# Reshaping a minibinder for 14-3-3-like protein 16r

A phenylalanine sits on one helix of 14-3-3-like protein 16r, with a valine beside it and an isoleucine and a glutamate a turn away. This mix of oily and acidic surface is part of the site for a helical minibinder of 94 residues.

Target sequence: MRICKDIANTELAPTHPIRLGLALNFSVFHYEILNSPDRACNLAKQAFDEAIAELDTLGEESYKDSTLIMQLLRDNLTLWTSDMQDDNSEEIKEAAPKPDNE

Starting binder: GKRRRRRLRRRVLKLFTNIDRLIRKLLRKSSRNISKSDADEIRDKFEDFISKVIKVFADDDDDDDEDGLEEIEEILIEFQDELIELVEEIEKRQ

Modelled complex:
């Protein structure tokens, strides 16, 4: 069963705070309990990106709630991506600035 | 009316953050020792919780938020209680 698709198929707008809250809790569950950081990041990124794409659906009464949860999703993505890079840092990907032609 | 709906929404959002803290607490105390069976049980409870919340919003009568938010609050409290109970069971086995 694909719960992430169920959340995306709900009648709630991507910016609805309850939809965002479900995505937040489920992504944290994948990261912390299932030890599935890639899937956790995909869930959080998808929820965040879909909300960003439809910011015009923010309701006047709930926009503060929605943007708070979107910030939490982004904070988790930032943290989790850093943690995954640290786990892979023996490969030295963080030396990444790429110059250019010189 | 609108004041009651705002209070309900804040309580619902607070419950979401409480659940987030419970999931993280479960990891810190039990995740290194959590069995696949326990993880599967938590997954089943999570999927059931998400399905219940989604069904509230598939309902055509409670889109006015107050009755739907009350129902969501009850679902969240039930899930929170189930997580607390499971954490306690896991702790007893350690």
């Amino acid at each position: 069963m694909r719960i992430c698709k169920d959340i995306a198929n709900t009648e709630l707008a991507p910016t609805h705070p309850i939809r965002l809250g479900l995505a937040l809790n489920f992504s944290v569950f994948h990261y912390e309990i299932l030890n599935s950081p890639d899937r956790a990041c995909n869930l959080a990124k998808q929820a965040f990106d879909e909300a960003i794409a439809e910011l015009d659906t923010l309701g006047e009464e709930s926009y503060k709630d929605s943007t708070l949860i979107m910030q939490l999703l982004r904070d988790n993505l930032t943290l989790w991506t850093s943690d995954m890079q640290d786990d892979n840092s023996e490969e030295i990907k963080e030396a990444a600035p790429k110059p250019d032609n010189e | 009316g609108k004041r009651r709906r705002r209070r309900l929404r804040r309580r619902v959002l607070k419950l979401f953050t409480n659940i987030d803290r419970l999931i993280r607490k479960l990891l810190r105390k039990s995740s290194r020792n959590i069995s696949k069976s326990d993880a599967d049980e938590i997954r089943d409870k999570f999927e059931d919780f998400i399905s219940k919340v989604i069904k509230v919003f598939a309902d055509d009568d409670d889109d006015d938020d107050e009755d739907g938010l009350e129902e969501i609050e009850e679902i969240l409290i039930e899930f929170q209680d189930e997580l607390i109970e499971l954490v306690e069971e896991i702790e007893k086995r350690q």

All structures and binding effects here are computed rather than measured, so they may be mistaken.

That phenylalanine is the target's Phe29, which the starting binder surrounds with Ile23 from its first helix and Ile42, Arg43 and Phe46 from its second. At each step, a script makes substitutions in the template, meaning the best design so far.

## R9K and F16S

What happens to binding if we go with R9K and F16S? It is predicted to get far weaker, so the template stays.

In the binder's first helix, Arg9 forms a salt bridge with target Glu61, while Phe16 lies against target Ile18, Gly21 and Leu22. Glycine leaves room for a ring, and a small, polar serine probably cannot fill that space. The variant has no reliable modelled position, however, and the two effects cannot be separated.

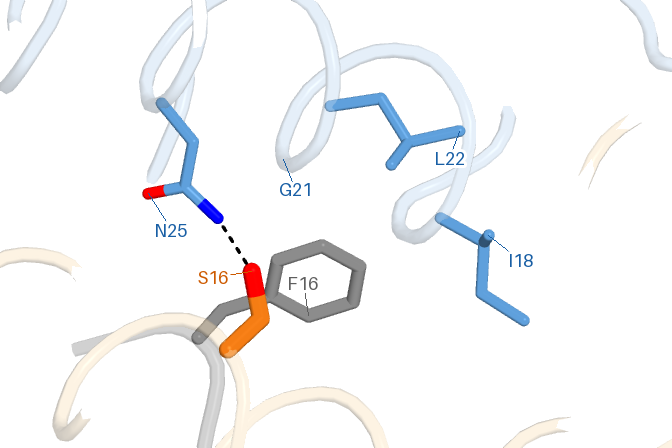
F16S, with the old side chain in gray, the new one in orange, and target Ile18, Gly21, Leu22 and Asn25 in blue. In every panel, a dashed line is a polar contact in that particular model; only those that persist from model to model count as bonds in the text.

## L13N and R43F

True or false: L13N with R43F makes a weaker binder. True, according to the prediction, and neither is kept.

Binder Leu13 touches target Pro17 and Asp65, and binder Arg43 rests on target Phe29. The variant cannot be placed with confidence. Polar asparagine may be costly to bury, or a rigid ring may fit poorly where arginine can bend.

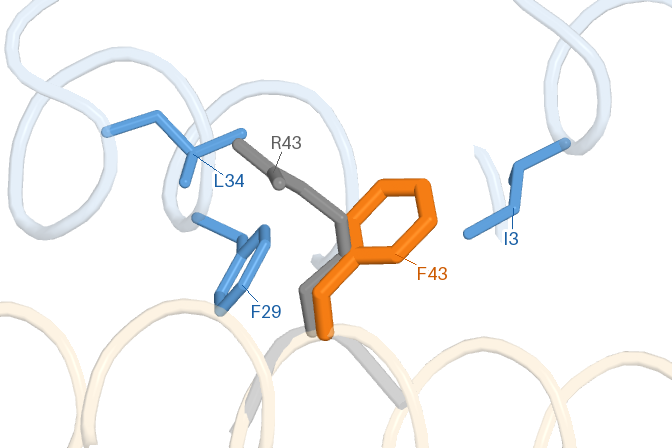
R43F beside target Ile3, Phe29 and Leu34.

## R9M and I23L

Are R9M and I23L likely to hurt the interaction? No, they are predicted to help greatly, and this variant becomes the template.

Binder Met9 gives up arginine's salt bridge and hydrogen bond to target Glu61 and settles against target Pro17. Binder Leu23 keeps target Val28 and Phe29 but leaves Glu32 and Ile33. Both now have nonpolar partners, a plausible source of the gain, though their shares are unknown.

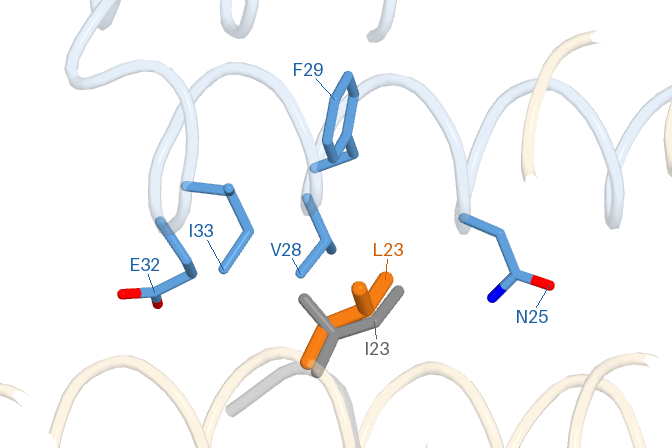
I23L among target Val28, Phe29, Glu32 and Ile33.

## K2P, I19V, F46I and I54L

What do K2P, I19V, F46I and I54L do to binding? It is roughly unchanged in the prediction, so the template stands.

Binder Pro2 loses a salt bridge to target Glu61, and Ile46 loses target Asn25, which binder Val19 still touches. Binder Leu54 trades target Thr10 for Leu22. Losses and gains may cancel, or all may be small.

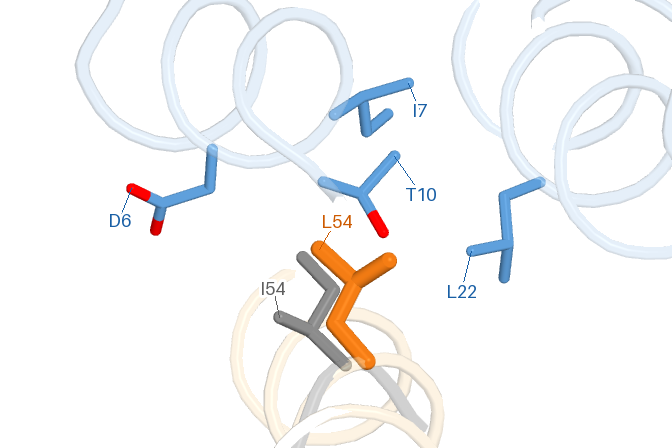
I54L near target Asp6, Ile7, Thr10 and Leu22.

## T17M, R24F, F46M and D59Y

True or false: T17M, R24F, F46M and D59Y together weaken binding. True, the computed binding is weaker, and the set is dropped.

Binder Phe24 still lies on target Val28 and Glu32 but cannot make arginine's salt bridge to Glu32 or hydrogen bond to Asn76. Binder Met46 also loses target Asn25. These losses seem to outweigh Met17's new packing against target Leu68 and Leu72. Binder position 59 has no lasting contact either way.

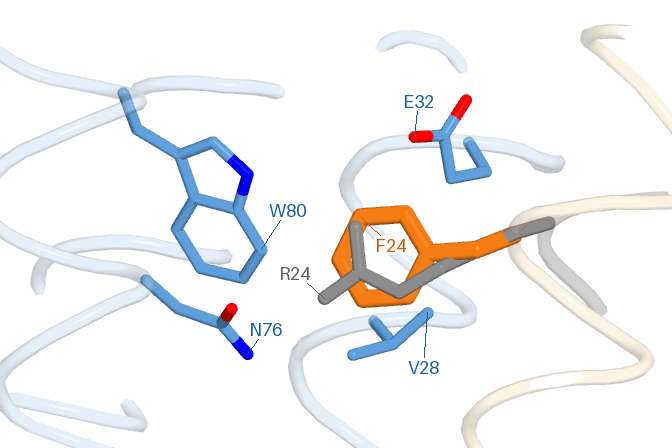
R24F with target Val28, Glu32, Asn76 and Trp80.

## L13K, D20E, F57Y and D64E

Is the interaction likely to suffer from L13K, D20E, F57Y and D64E? Yes, it is expected to weaken, so none carries forward.

The contacts do not readily explain this. Binder Lys13 gains a salt bridge to target Asp65, Glu20 gains a hydrogen bond to target Asn76, Tyr57 keeps its partners, and loop position 64 stays out of contact. Stripping water from charged groups may cost more than the new bonds repay. The binder also loses packing between position 13 and target Pro17, and between Ile50 and target Phe26.

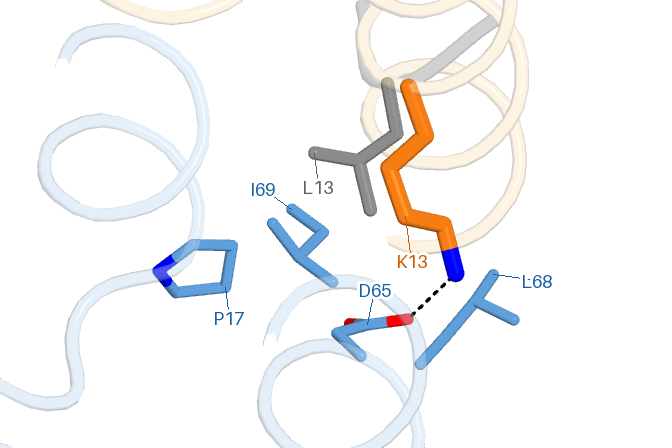
L13K beside target Pro17, Asp65, Leu68 and Ile69.

## M9Y, R24N, L27Y and I34F

What happens with M9Y, R24N, L27Y and I34F? Predicted binding falls sharply, and the template is retained.

In the template, Met9 touches target Pro17, Arg24 and Leu27 meet target Glu32, and Ile34 grazes target Ile33. No dependable complex emerges for the variant. The added rings may crowd the interface, and asparagine lacks arginine's reach and charge.

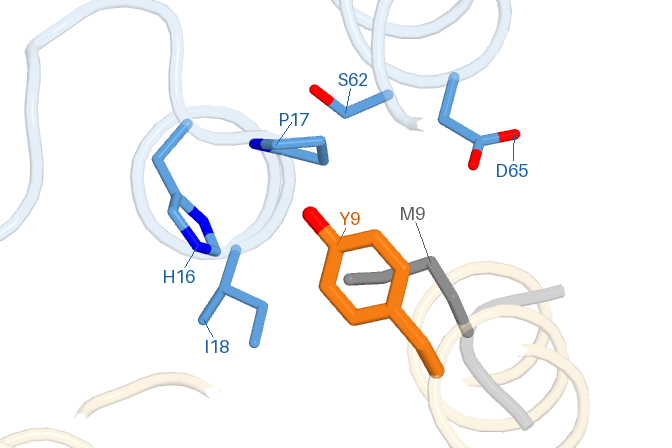
M9Y near target His16, Pro17, Ile18 and Asp65.

## R6H and L23V

True or false: R6H with L23V loosens the binder's hold. True, as modelled, so both are discarded.

Binder position 6 only brushes target Glu61 before and after, which points suspicion at position 23. There, valine touches target Val28, Glu32 and Ile33 but loses Phe29. It resembles the original isoleucine in branching next to the backbone, so leucine's shape may suit this spot better than either.

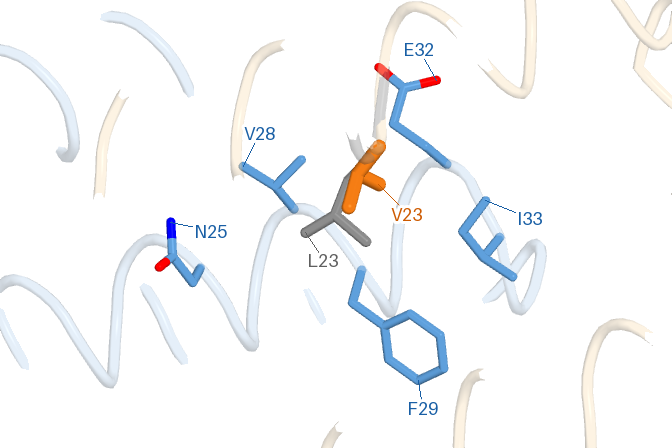
L23V among target Val28, Phe29, Glu32 and Ile33.

## I19V and F46L

Would I19V and F46L be likely to hurt the interaction? Yes, the prediction is weaker binding, and the template holds.

Binder Val19 keeps target Asn25, but Leu46 no longer reaches it, and binder Phe16 loses its backbone hydrogen bond to it. New contacts from binder Arg6 and Arg10 to target Glu61 and Asp65 apparently do not compensate. Still, Ile46 also loses Asn25 in an earlier, neutral step, so that contact is an incomplete explanation.

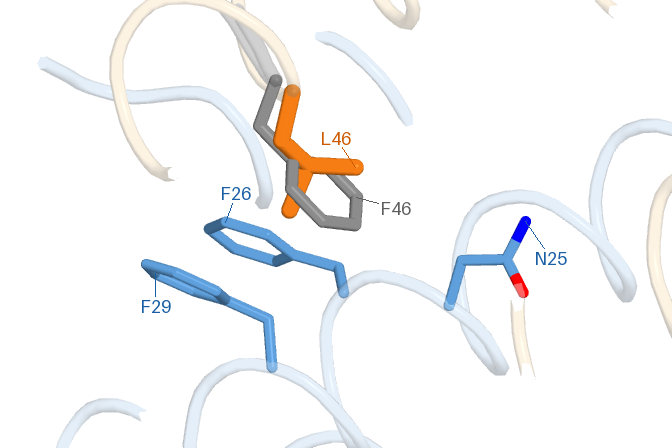
F46L against target Asn25, Phe26 and Phe29.

## R5W and L13P

How does binding respond to R5W and L13P? It is predicted to become much weaker, and neither stays.

Binder Arg5 only skims target Glu61, whereas Leu13 nestles against target Pro17, Asp65 and Ile69. The variant's placement is uncertain. Proline lacks the backbone hydrogen that a helix needs, so it probably distorts the first helix, though tryptophan could contribute too.

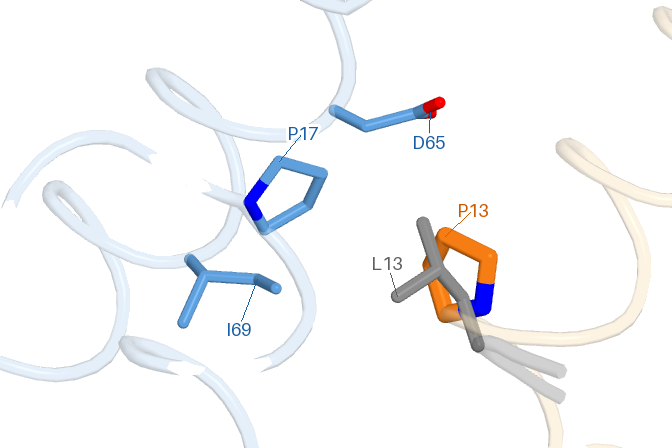
L13P beside target Pro17, Asp65 and Ile69.

## F16R, I34V, E47D and L69H

True or false: F16R, I34V, E47D and L69H make a weaker binder. True, by a wide predicted margin, so the template is unchanged.

Binder Ile34 and Leu69 make only glancing contacts, and Glu47 leans on target Ile3. With no trustworthy complex to inspect, the chief suspect is binder Arg16, which brings a charge to the oily patch at target Ile18 and Leu22.

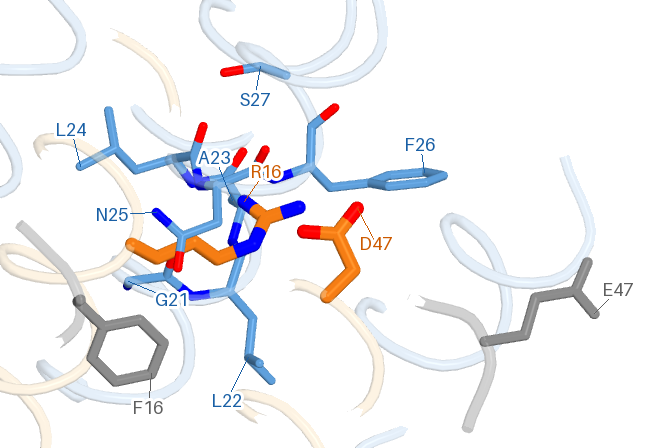
F16R and E47D, with the variant laid onto the earlier design's pose, near target Gly21, Leu22, Asn25 and Phe26.

## R43A and F46A

Are R43A and F46A likely to harm the interaction? Yes, the computed loss is large, and both are rejected.

Both alanines still touch target Phe29, but binder position 46 loses target Asn25 and Phe26. Isoleucine, methionine and leucine all keep Phe26 and belong to variants that suffer less, suggesting that bulk matters here. Shortening binder Arg43 may add to the damage.

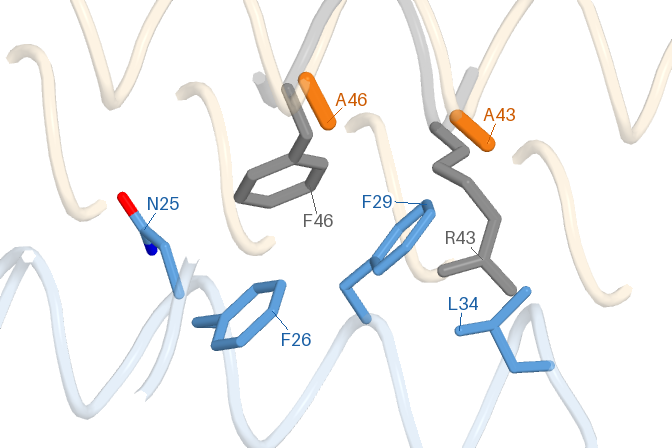
F46A and R43A with target Asn25, Phe26, Phe29 and Leu34.

## D20M and I54L

What happens to binding if we choose D20M and I54L? It is predicted to improve, and both enter the template.

Binder Asp20 hardly reaches the target, while Met20 lies against target Leu24 and Val28, natural partners for a nonpolar chain. Binder Leu54 adds target Leu22 to its existing contacts. Since I54L also appears in a neutral step, methionine may matter more, but neither is tested alone.

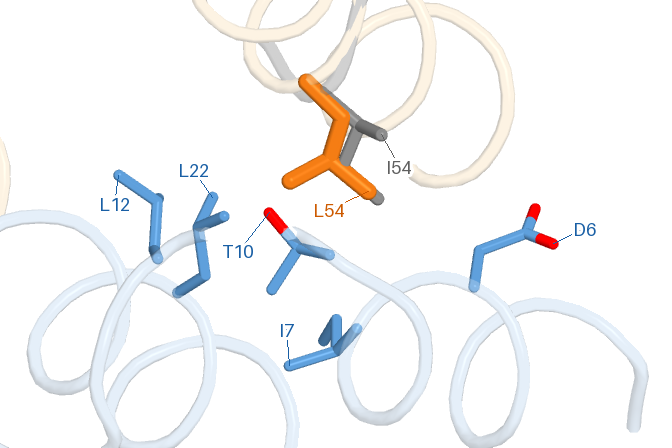
I54L among target Asp6, Ile7, Thr10 and Leu22.

## R24K and N33P

True or false: R24K with N33P weakens the binder. False, it is predicted to bind more strongly and becomes the template.

Binder Lys24 retains the positive charge beside target Glu32 and the hydrogen bond to Asn76, and adds packing on Val28. Nearby, binder Leu27 shifts from target Glu32 to Ile33, which binder Ile34 releases. The binder's Pro33 makes no steady contact but might stiffen its loop.

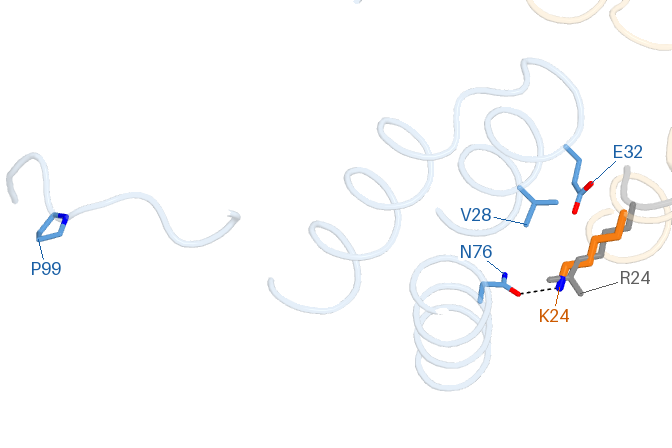
R24K near target Val28, Glu32 and Asn76.

## L13V, T17I, L27R and I42V

Should we expect L13V, T17I, L27R and I42V to hurt? No, they are predicted to help, and all four join the template.

Binder Ile17 rests on target Leu72, which threonine only grazes, and binder Arg27 exchanges target Ile33 for a salt bridge with Glu32. Either could drive the gain. The smaller Val13 loses target Pro17 but keeps Asp65 and Ile69, while binder Val42 keeps target Phe29 and Ile33.

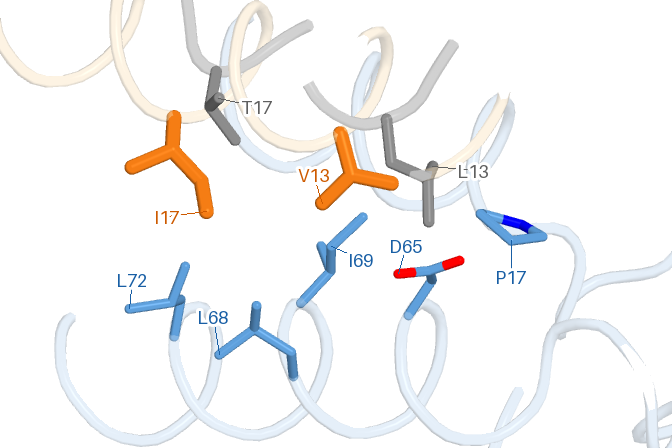
L13V and T17I beside target Pro17, Asp65, Ile69 and Leu72.

## I19V and D64N

What becomes of binding with I19V and D64N? It barely shifts in the prediction, so the template remains.

Binder Val19 touches target Asn25 just as isoleucine does. Binder Asn64 gains a hydrogen bond to target His16 without evident benefit, perhaps because water competes for it or because pinning a loop has a cost.

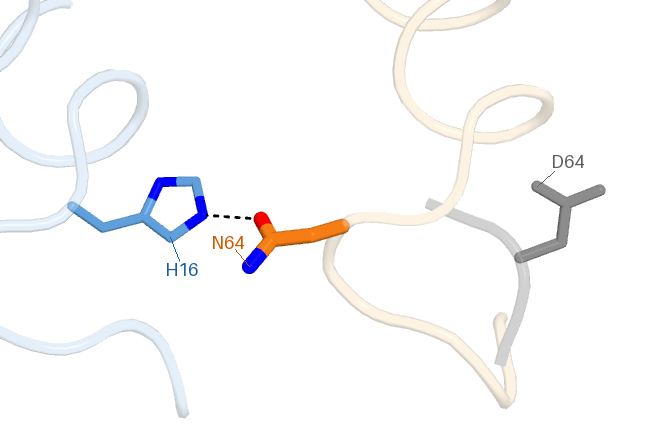
D64N beside target His16, with the old binder laid onto the new pose.

## What this target wants from a binder

The best design carries R9M, L13V, T17I, D20M, I23L, R24K, L27R, N33P, I42V and I54L, and is predicted to bind far better than the start.

Final binder: GKRRRRRLMRRVVKLFINIMRLLKKLRRKSSRPISKSDADEVRDKFEDFISKVLKVFADDDDDDDEDGLEEIEEILIEFQDELIELVEEIEKRQ

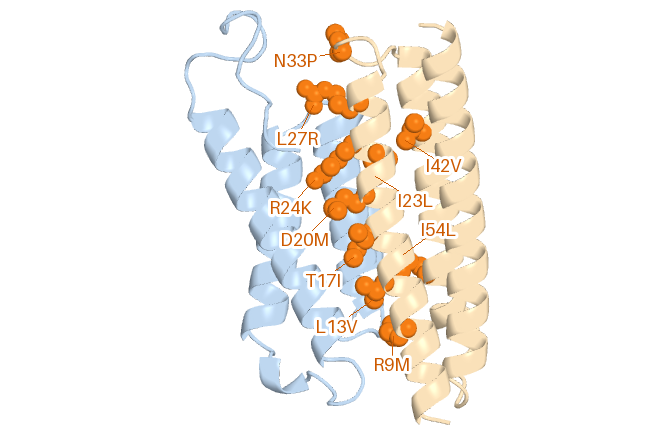
The final complex, with the target in pale blue, the binder in pale orange, and side chains that differ from the start as orange spheres.

Because substitutions come in groups, preferences at single positions are inferences. The predictions favor a broad nonpolar face across two helices, with binder Phe16 over target Ile18, Gly21 and Leu22, Phe46 against target Asn25, Phe26 and Phe29, and Leu23 on target Val28 and Phe29. Around this core, they favor hydrophobic side chains at binder positions 9, 13, 17, 20 and 54, and positive ones at 24 and 27, near target Glu32.

They disfavor small or charged replacements for binder Phe16, a drastically shortened side chain at 46, polar residues or proline at 13, and loss of the charge at 24. An extra hydrogen bond or salt bridge does not reliably raise predicted affinity, so the nonpolar packing is the first thing to preserve.